# Tuning a helical minibinder against a DUF1878 protein

The starting design was a helical minibinder of 83 residues, modelled against a DUF1878 domain-containing protein from Bacillaceae.

Target sequence: MDLVKEVTLLKYRFELMKRMIQSDEYPFFMFVIDHEFEEEQVNALLKVLFTFNDRLTDGKVSIFAQSDHLFSQFNLPLDVLYSSEEPDLNEFKRYITKIFYQEFKLEYLLLSLKKQHIFVNVCDYLLEQL

Starting binder: SDEEMYEALKQLKSILLLFGDFDVDKIVQAIEEAFKKGKSKEEIIEEAMKIIEEERSDLSEDKKELIKGAISNYVDYLEKKNQ

Co-folded model of the target and the binder:
Amino acid sequence: MDLVKEVTLLKYRFELMKRMIQSDEYPFFMFVIDHEFEEEQVNALLKVLFTFNDRLTDGKVSIFAQSDHLFSQFNLPLDVLYSSEEPDLNEFKRYITKIFYQEFKLEYLLLSLKKQHIFVNVCDYLLEQL
Amino acid sequence: SDEEMYEALKQLKSILLLFGDFDVDKIVQAIEEAFKKGKSKEEIIEEAMKIIEEERSDLSEDKKELIKGAISNYVDYLEKKNQ
């Protein structure tokens, strides 16, 4: 069995399925697919957004965290992420650079999240600083 | 407002859908029923997670943590609405 042939066939079948899917309902999922984000990258992004949401609304992080291995995996600064300091776009950009090696416009990522109703208030706060 | 209520529910549904093909309506109803009975946020999360883990026993700790966070945010909305 040829792994290269198997991967090539899977990619072809996946691209056919993408053409059949109406992407205007799931713009963030399609953004993830189009930019080939890895699952751990998506999970880390979401965890950052959770911390930003808590810091903006409650002034402290209150998410149910038992482990910081996602943040540690990407060398993110735990002391800043779990602080009571108001987050901003520059902080977010630094995390994005550490999490993702893929190329994309940050504005489009934030719009895709917002259009899918994921942390709309955090997305608007960051978009206003672009 | 009605728009804020809709957004909070859509956020929970979007985060759940990211991690599986859960019966979202069942999970939301369980959260809302537990809230109406006066259960604490921690109790509501525990009850919802039982349903979630029954449907998907292979969730990683990171995914469980993110789902618990999403439930917590929805419960926070329910608490604000009830005030």

The binder's first helix lay along the target's His117 to Phe119 loop and reached its Tyr26, Phe29 and Val42. The fourth helix rested against the target helix bearing Asn43, Leu46, Lys47 and Phe50, and against the loop around the target's Phe64, which the third helix also touched.

All structures and outcomes here were computed, and none was confirmed by experiment. Each candidate carried several swaps in the binder and was compared with the baseline, the best design up to that point.

## 1. Positions 10, 14, 62 and 69

The first candidate changed lysine 10 to methionine, serine 14 to isoleucine, aspartate 62 to glutamate and glycine 69 to aspartate. It ranked far worse than the start. No reliable binding arrangement was predicted, so its contacts could not be read. In the baseline, the binder's Ser14 hydrogen-bonded to the target's Gln116 backbone, which an isoleucine side chain cannot do. Asp69 may also have put a charge against the target's Phe50 and Phe64.

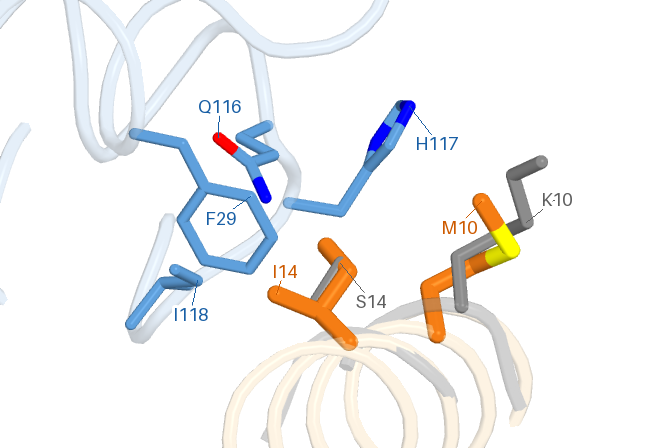
Serine 14 to isoleucine and lysine 10 to methionine, laid onto the earlier pose, with old side chains gray, new ones orange and the target's Phe29, Gln116, His117 and Ile118 blue. Throughout, dashed lines are the polar contacts of just the one model drawn; the discussion ignores those that don't recur across predictions.

## 2. Positions 10, 17 and 65

Swapping lysine 10 to leucine, leucine 17 to tyrosine and glutamate 65 to arginine gave a candidate that ranked lower. The first two positions kept their partners. Position 65 lost its salt bridge to the target's Lys47 and its packing on Phe64 and Ala65. The binder's Asp62 turned to that lysine, leaving the target's His69 and Leu70. Reversing the charge at 65 probably unsettled this polar patch.

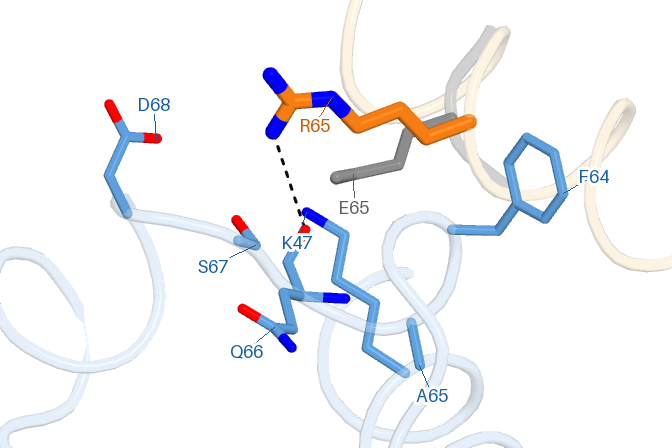
Glutamate 65 to arginine, with the target's Lys47 and Phe64 to Asp68.

## 3. Positions 19, 69 and 80

With phenylalanine 19 to leucine, glycine 69 to leucine and lysine 80 to arginine, the design ranked far better and became the baseline. Glycine had only grazed the target, whereas Leu69 packed on its Phe50, Phe64 and Ala65. The binder's Ile15, Leu66 and Ala70 also gained packing. Leu19 made only light contact, and Arg80 nothing lasting. Filling the space between the target's aromatic rings is the likeliest explanation, though no swap was tested alone.

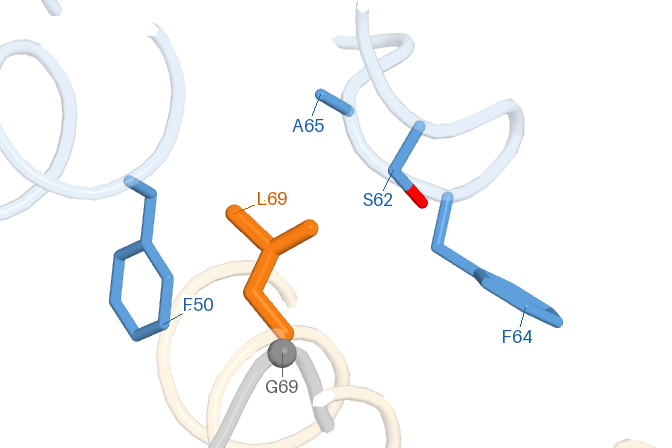
Glycine 69 to leucine, with the target's Phe50, Ser62, Phe64 and Ala65.

## 4. Positions 11, 18, 66 and 69

This candidate combined glutamine 11 to asparagine, leucine 18 to methionine, leucine 66 to alanine and leucine 69 to phenylalanine. It ranked much lower. Leu66 had spanned the target's Asn43, Leu46, Lys47, Phe50 and Leu70, and the short alanine held none of them. Phe69 traded the target's Phe64 and Ala65 for Phe119, while Asn11 lost its packing and Met18 left the target's Val42. The thinned hydrophobic center probably mattered most.

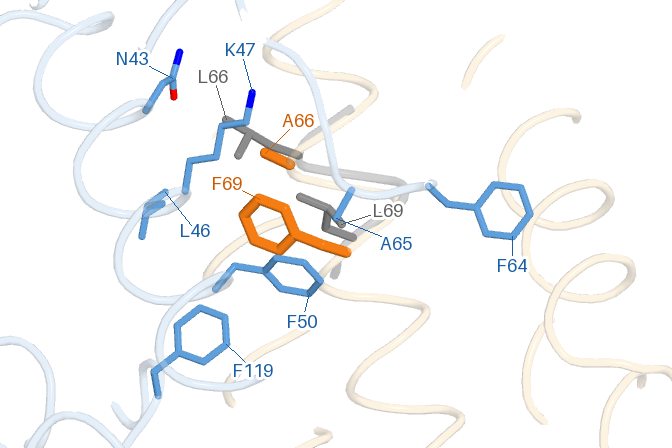
Leucine 69 to phenylalanine and leucine 66 to alanine, with target residues including Leu46, Phe50, Phe64 and Phe119.

## 5. Positions 17, 66 and 69

Leucine 17 to isoleucine, leucine 66 to isoleucine and leucine 69 to aspartate together ranked far worse. Ile66 retained only the target's Asn43 and Lys47, and Ile17 lost its Tyr26. Isoleucine branches closer to the backbone than leucine, so equal size need not mean equal reach. Asp69 still lay on the target's Phe50 and Phe64, where shielding a charge from water was probably costly.

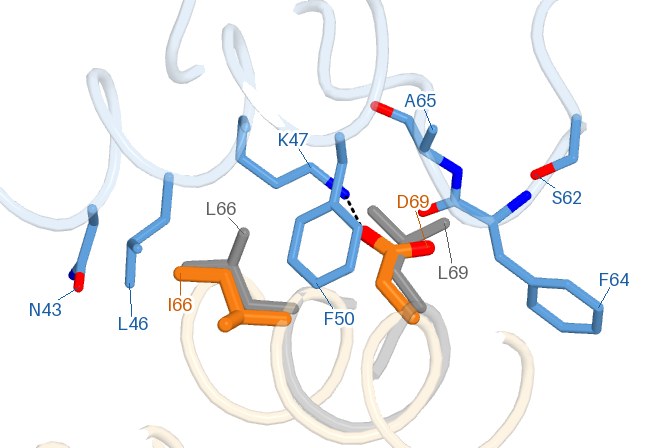
Leucine 66 to isoleucine and leucine 69 to aspartate, with target residues including Leu46, Lys47, Phe50 and Phe64.

## 6. Positions 6, 11, 19 and 69

Next came tyrosine 6 to phenylalanine, glutamine 11 to histidine, leucine 19 to histidine and leucine 69 to valine. The candidate ranked well below the baseline. Phe6 gained packing on the target's His117, but His11 lacked glutamine's hydrogen bond to the target's Phe119 backbone. The shorter Val69 no longer reached the target's Ala65, and His19 hardly made contact. These losses appeared to outweigh the new packing.

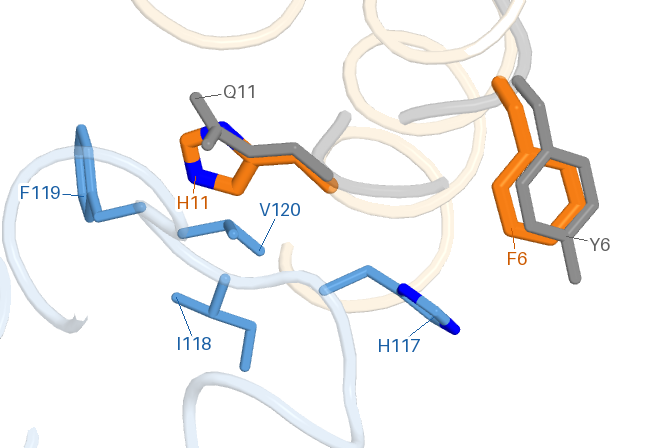
Glutamine 11 to histidine and tyrosine 6 to phenylalanine, with the target's His117 to Val120.

## 7. Positions 7, 42 and 66

A candidate with glutamate 7 to glutamine, glutamate 42 to leucine and leucine 66 to valine ranked far lower. Gln7 preserved the hydrogen bond to the target's His117, while Leu42 lost touch with the target's Phe64. Val66 fell short of the target's Phe50 and Leu70, again suggesting that this position needed leucine's reach.

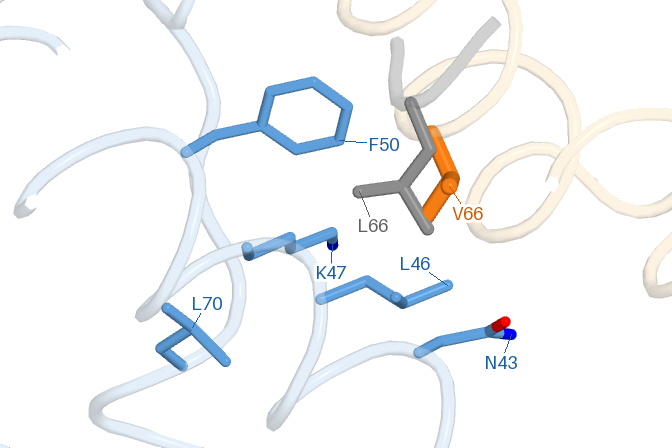
Leucine 66 to valine, with the target's Asn43, Leu46, Lys47, Phe50 and Leu70.

## 8. Positions 62, 63 and 65

Changing aspartate 62 to valine, lysine 63 to asparagine and glutamate 65 to leucine made the design rank worse. The salt bridges to the target's Glu39 and Lys47 disappeared, as did hydrogen bonds to its His69 and the backbone of Gln66 and Ser67. Val62 and Asn63 met the target's Asn43 instead, and Leu65 packed on its Phe64 and Asp68. Neutral side chains seemed a poor exchange for matched charges.

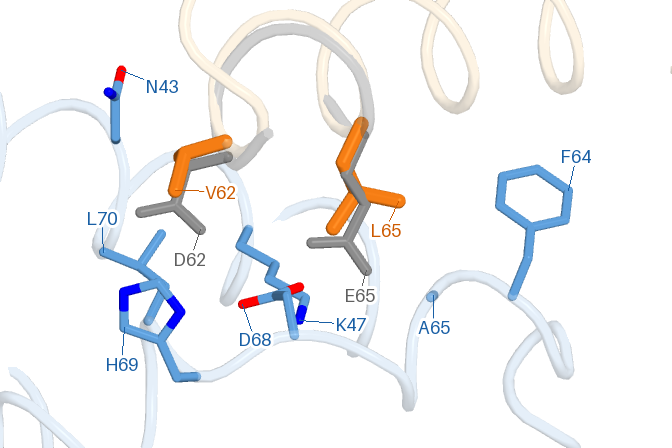
Glutamate 65 to leucine and aspartate 62 to valine, with target residues including Asn43, Lys47, Phe64 and His69.

## 9. Positions 10, 17, 18 and 45

The swaps were lysine 10 to glutamine, leucine 17 to lysine, leucine 18 to valine and isoleucine 45 to valine. This candidate ranked higher and replaced the baseline. Gln10 and Val45 kept their partners, Val18 held the target's Phe28, Phe29 and Leu46 but lost Val42, and Lys17 only brushed its Tyr26 and Phe29. The binder's Glu42 and Lys68 gained packing on the target's Ile63 and Phe64, respectively. Smaller side chains may have let the helices settle, but the contacts did not clearly explain the gain.

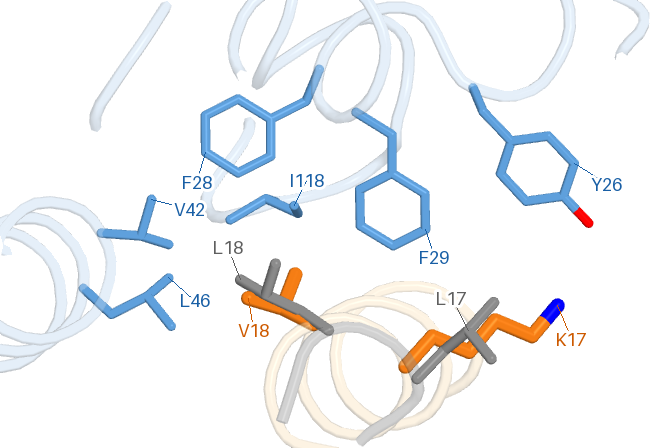
Leucine 18 to valine and leucine 17 to lysine, with target residues including Tyr26, Phe28, Phe29 and Leu46.

## 10. Positions 17, 62, 63 and 69

Lysine 17 to valine, aspartate 62 to glycine, lysine 63 to alanine and leucine 69 to tyrosine produced a candidate that ranked much worse. Tyr69 reached widely, hydrogen-bonding to the target's Asp54, but gave up its Phe64. Val17 packed on the target's Phe29. Meanwhile Gly62 and Ala63 surrendered the polar links to the target's His69 and Glu39. Extra contacts from one large residue did not rescue the combination.

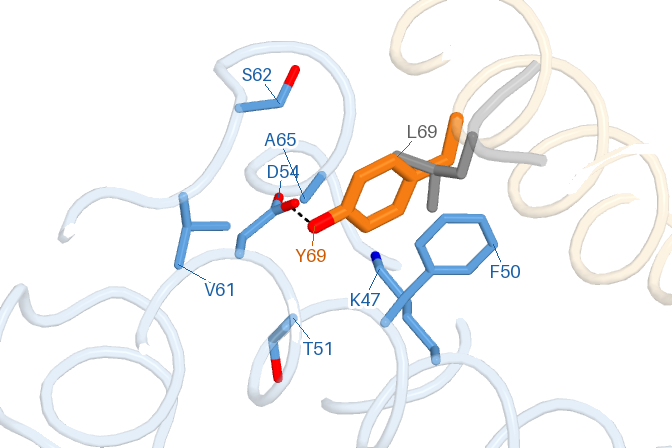
Leucine 69 to tyrosine, with target residues including Lys47, Phe50, Asp54 and Ala65.

## 11. Positions 19, 63, 65 and 69

This candidate carried leucine 19 to alanine, lysine 63 to glutamine, glutamate 65 to arginine and leucine 69 to asparagine. It ranked far below the baseline. Ala19 lost the target's Leu46, and the polar Asn69 kept only its Phe50. Gln63 reduced the salt bridge with the target's Glu39 to a hydrogen bond, while Arg65 scarcely touched the target. Both packing and charge pairing had eroded.

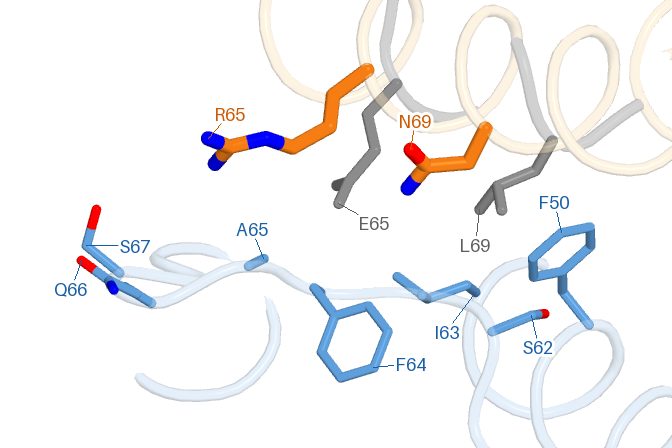
Glutamate 65 to arginine and leucine 69 to asparagine, with the target's Phe50 and Ser62 to Ser67.

## 12. Positions 11, 42, 62 and 68

With glutamine 11 to glutamate, glutamate 42 to aspartate, aspartate 62 to glutamate and lysine 68 to arginine, the design ranked lower. Glu11 kept glutamine's contacts. The longer Glu62 left the target's His69 and Leu70 for its Lys47, while the binder's Glu65 lost its bridge to that lysine. Asp42 and Arg68 lost the target's Ile63 and Phe64. Preserving charge had not preserved the fit.

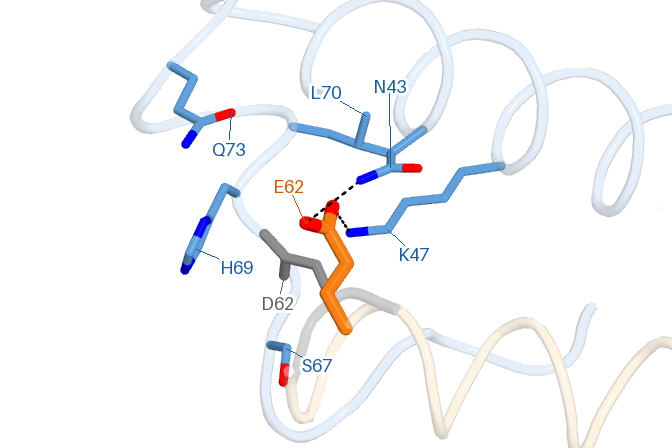
Aspartate 62 to glutamate, with target residues including Asn43, Lys47, His69 and Leu70.

## 13. Positions 10, 11, 41 and 42

Glutamine 10 to asparagine, glutamine 11 to glutamate, lysine 41 to glycine and glutamate 42 to aspartate ranked worse as a set. Positions 10 and 11 kept their contacts, although the binder's Glu7 lost its hydrogen bond to the target's His117. Gly41 and Asp42 largely withdrew from the target's Phe64 and Ile63, and the binder's Val45 and Lys68 also left Phe64. The carbon stems of long charged residues had probably helped cover this loop.

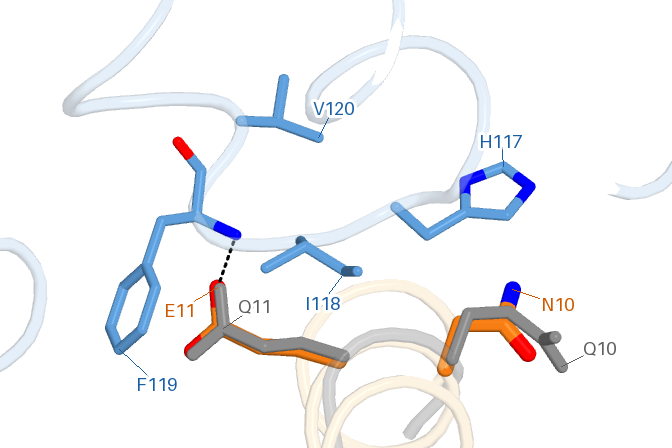
Glutamine 11 to glutamate and glutamine 10 to asparagine, with the target's His117 to Val120.

## 14. Positions 65, 68 and 69

Swapping glutamate 65 to valine, lysine 68 to aspartate and leucine 69 to isoleucine left the candidate ranking much lower. Val65 could make neither the salt bridge to the target's Lys47 nor side-chain hydrogen bonds to its loop backbone. Asp68 and Ile69 both lost the target's Phe64, as did the binder's third helix. The hold on that loop appeared to have largely given way.

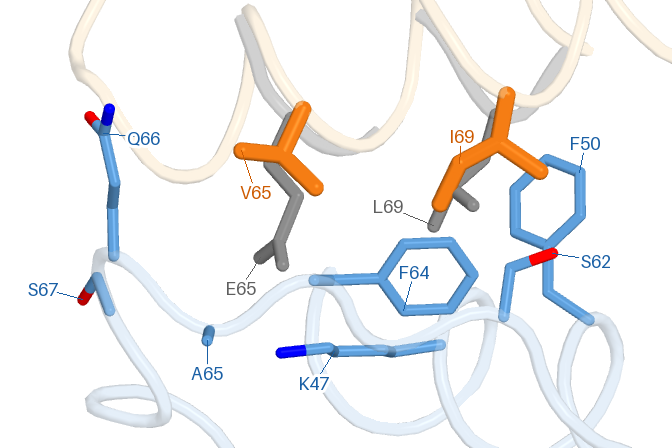
Glutamate 65 to valine and leucine 69 to isoleucine, with target residues including Lys47, Phe50, Phe64 and Ser67.

## 15. Positions 14, 67 and 73

Serine 14 to alanine, isoleucine 67 to valine and asparagine 73 to phenylalanine yielded a design that ranked worse. Without a hydroxyl, Ala14 lost the hydrogen bond to the target's Gln116 backbone, and its packing moved from Ile118 to His117. Phe73 met the target's Asn53 instead of Phe50, perhaps being too bulky for asparagine's place. Position 67 stayed out of steady contact.

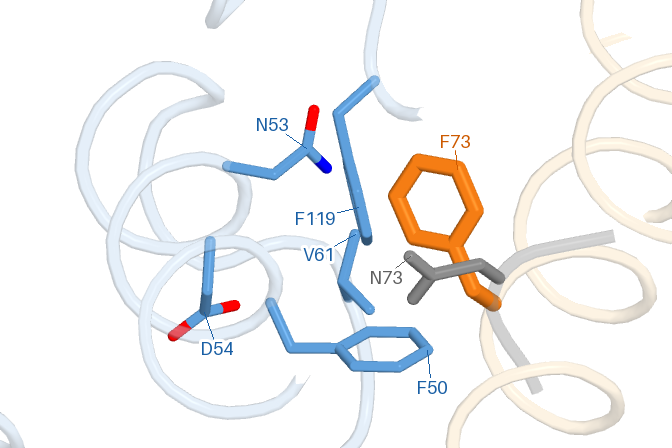
Asparagine 73 to phenylalanine, with target residues including Phe50, Asn53 and Phe119.

## 16. Positions 11, 14 and 73

The candidate bearing glutamine 11 to serine, serine 14 to alanine and asparagine 73 to tryptophan ranked far worse. Ala14 behaved as before, and Trp73 only skimmed the target's Phe50 and Asn53. Ser11 bonded to the target's His117 backbone but abandoned Phe119. Losing both original backbone bonds on this loop, or the larger ring at 73, could explain the steeper fall.

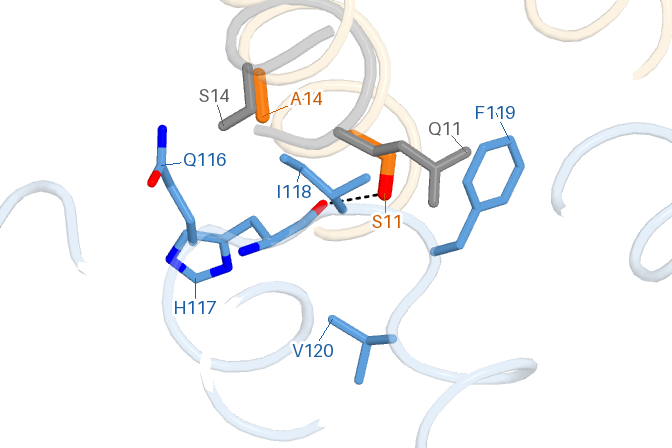
Glutamine 11 to serine and serine 14 to alanine, with the target's Gln116 to Val120.

## 17. Positions 11, 14, 18 and 65

Here glutamine 11 to leucine, serine 14 to isoleucine, valine 18 to phenylalanine and glutamate 65 to arginine were combined, and the result ranked far lower. Leu11 and Ile14 added hydrophobic contacts but forfeited the bonds to the target's Phe119 and Gln116 backbone. Phe18 exchanged the target's Phe28 and Leu46 for Val42. Arg65 kept its backbone hydrogen bonds without the bridge to the target's Lys47. A new salt bridge from the binder's Arg80 to the target's Asp58 did not compensate.

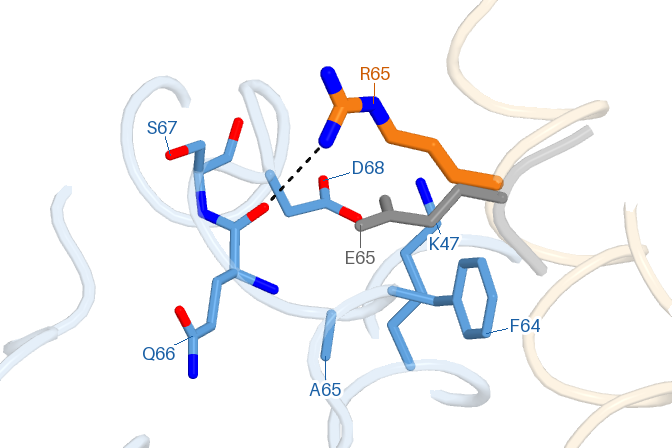
Glutamate 65 to arginine, with the target's Lys47 and Phe64 to Asp68.

## 18. Positions 18, 19, 45 and 66

Valine 18 to methionine, leucine 19 to aspartate, valine 45 to glutamate and leucine 66 to glutamate gave a candidate that ranked much worse. Its placement on the target was too uncertain to read contacts. The acids replaced side chains that had packed on the target's Leu46, Phe50 and Phe64, so charge on hydrophobic surfaces was a plausible cause.

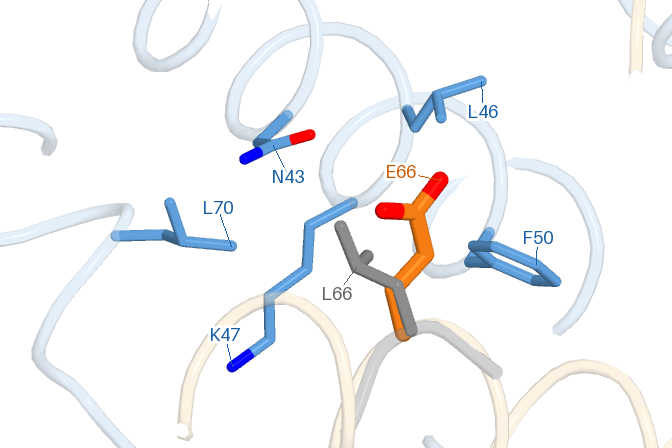
Leucine 66 to glutamate, laid onto the earlier pose, with the target's Asn43, Leu46, Lys47, Phe50 and Leu70.

## 19. Positions 41, 63 and 65

With lysine 41 to isoleucine, lysine 63 to tyrosine and glutamate 65 to phenylalanine, the candidate ranked below the baseline. Tyr63 hydrogen-bonded to the target's Glu39 and Phe65 packed on its Lys47, Phe64 and Ser67, but both salt bridges and the backbone bonds from position 65 were gone. Ile41 lost the target's Phe64. Aromatic packing apparently could not replace the polar pairings.

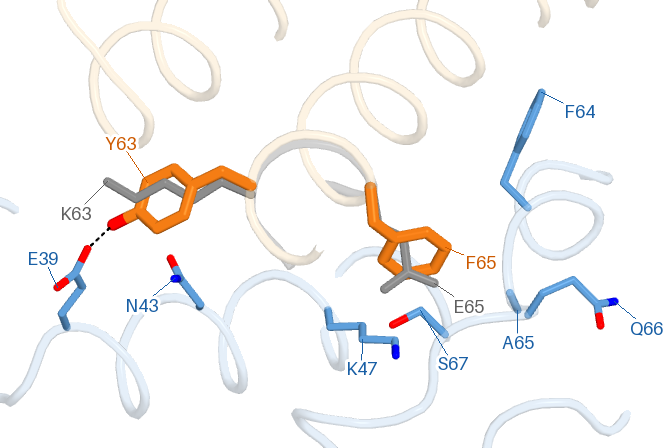
Glutamate 65 to phenylalanine and lysine 63 to tyrosine, with target residues including Glu39, Asn43, Lys47 and Phe64.

## The final design

The best design was candidate 9, which also carried the swaps from candidate 3. It differed from the start by Gln10, Lys17, Val18, Leu19, Val45, Leu69 and Arg80. It ranked far better than the start, and its interface was predicted with confidence.

Final binder: SDEEMYEALQQLKSILKVLGDFDVDKIVQAIEEAFKKGKSKEEIVEEAMKIIEEERSDLSEDKKELIKLAISNYVDYLERKNQ

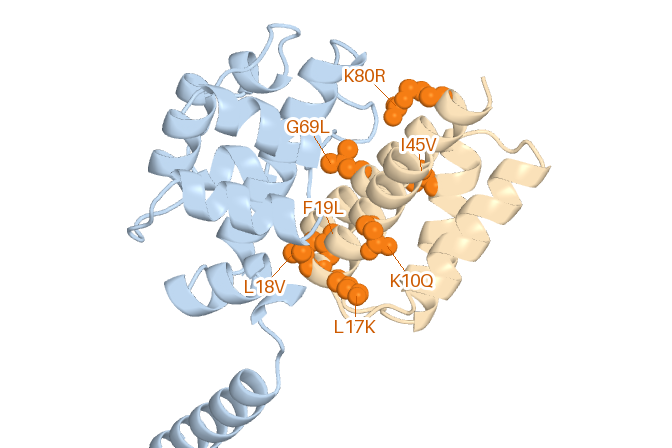
The whole final complex, with the target pale blue, the binder pale orange and side chains that differ from the start as orange spheres.

## What this target wants from a binder

Because swaps always came in groups, the preferences for single positions are inferences. The predictions favored a hydrophobic center, with the binder's Leu66 on the target's Leu46 and Phe50, and its Leu69 on the target's Phe50, Phe64 and Ala65. Every candidate that replaced either leucine ranked far lower. The binder's Ile15, Val18 and Leu19 extended this surface with moderately sized aliphatic side chains.

Around that center, the predictions favored precisely placed polar groups. The binder's Gln11 and Ser14 bonded to the target's Phe119 and Gln116 backbone, while its Asp62, Lys63 and Glu65 paired with the target's His69, Glu39 and Lys47, respectively. The long side chains of the binder's Lys41, Glu42 and Lys68 helped its Val45 cover the target's Ile63 and Phe64.

The predictions disfavored charge in the hydrophobic center, shorter or beta-branched replacements for the two central leucines, large rings at binder positions 69 and 73, and trading salt bridges or backbone hydrogen bonds for extra hydrophobic contact.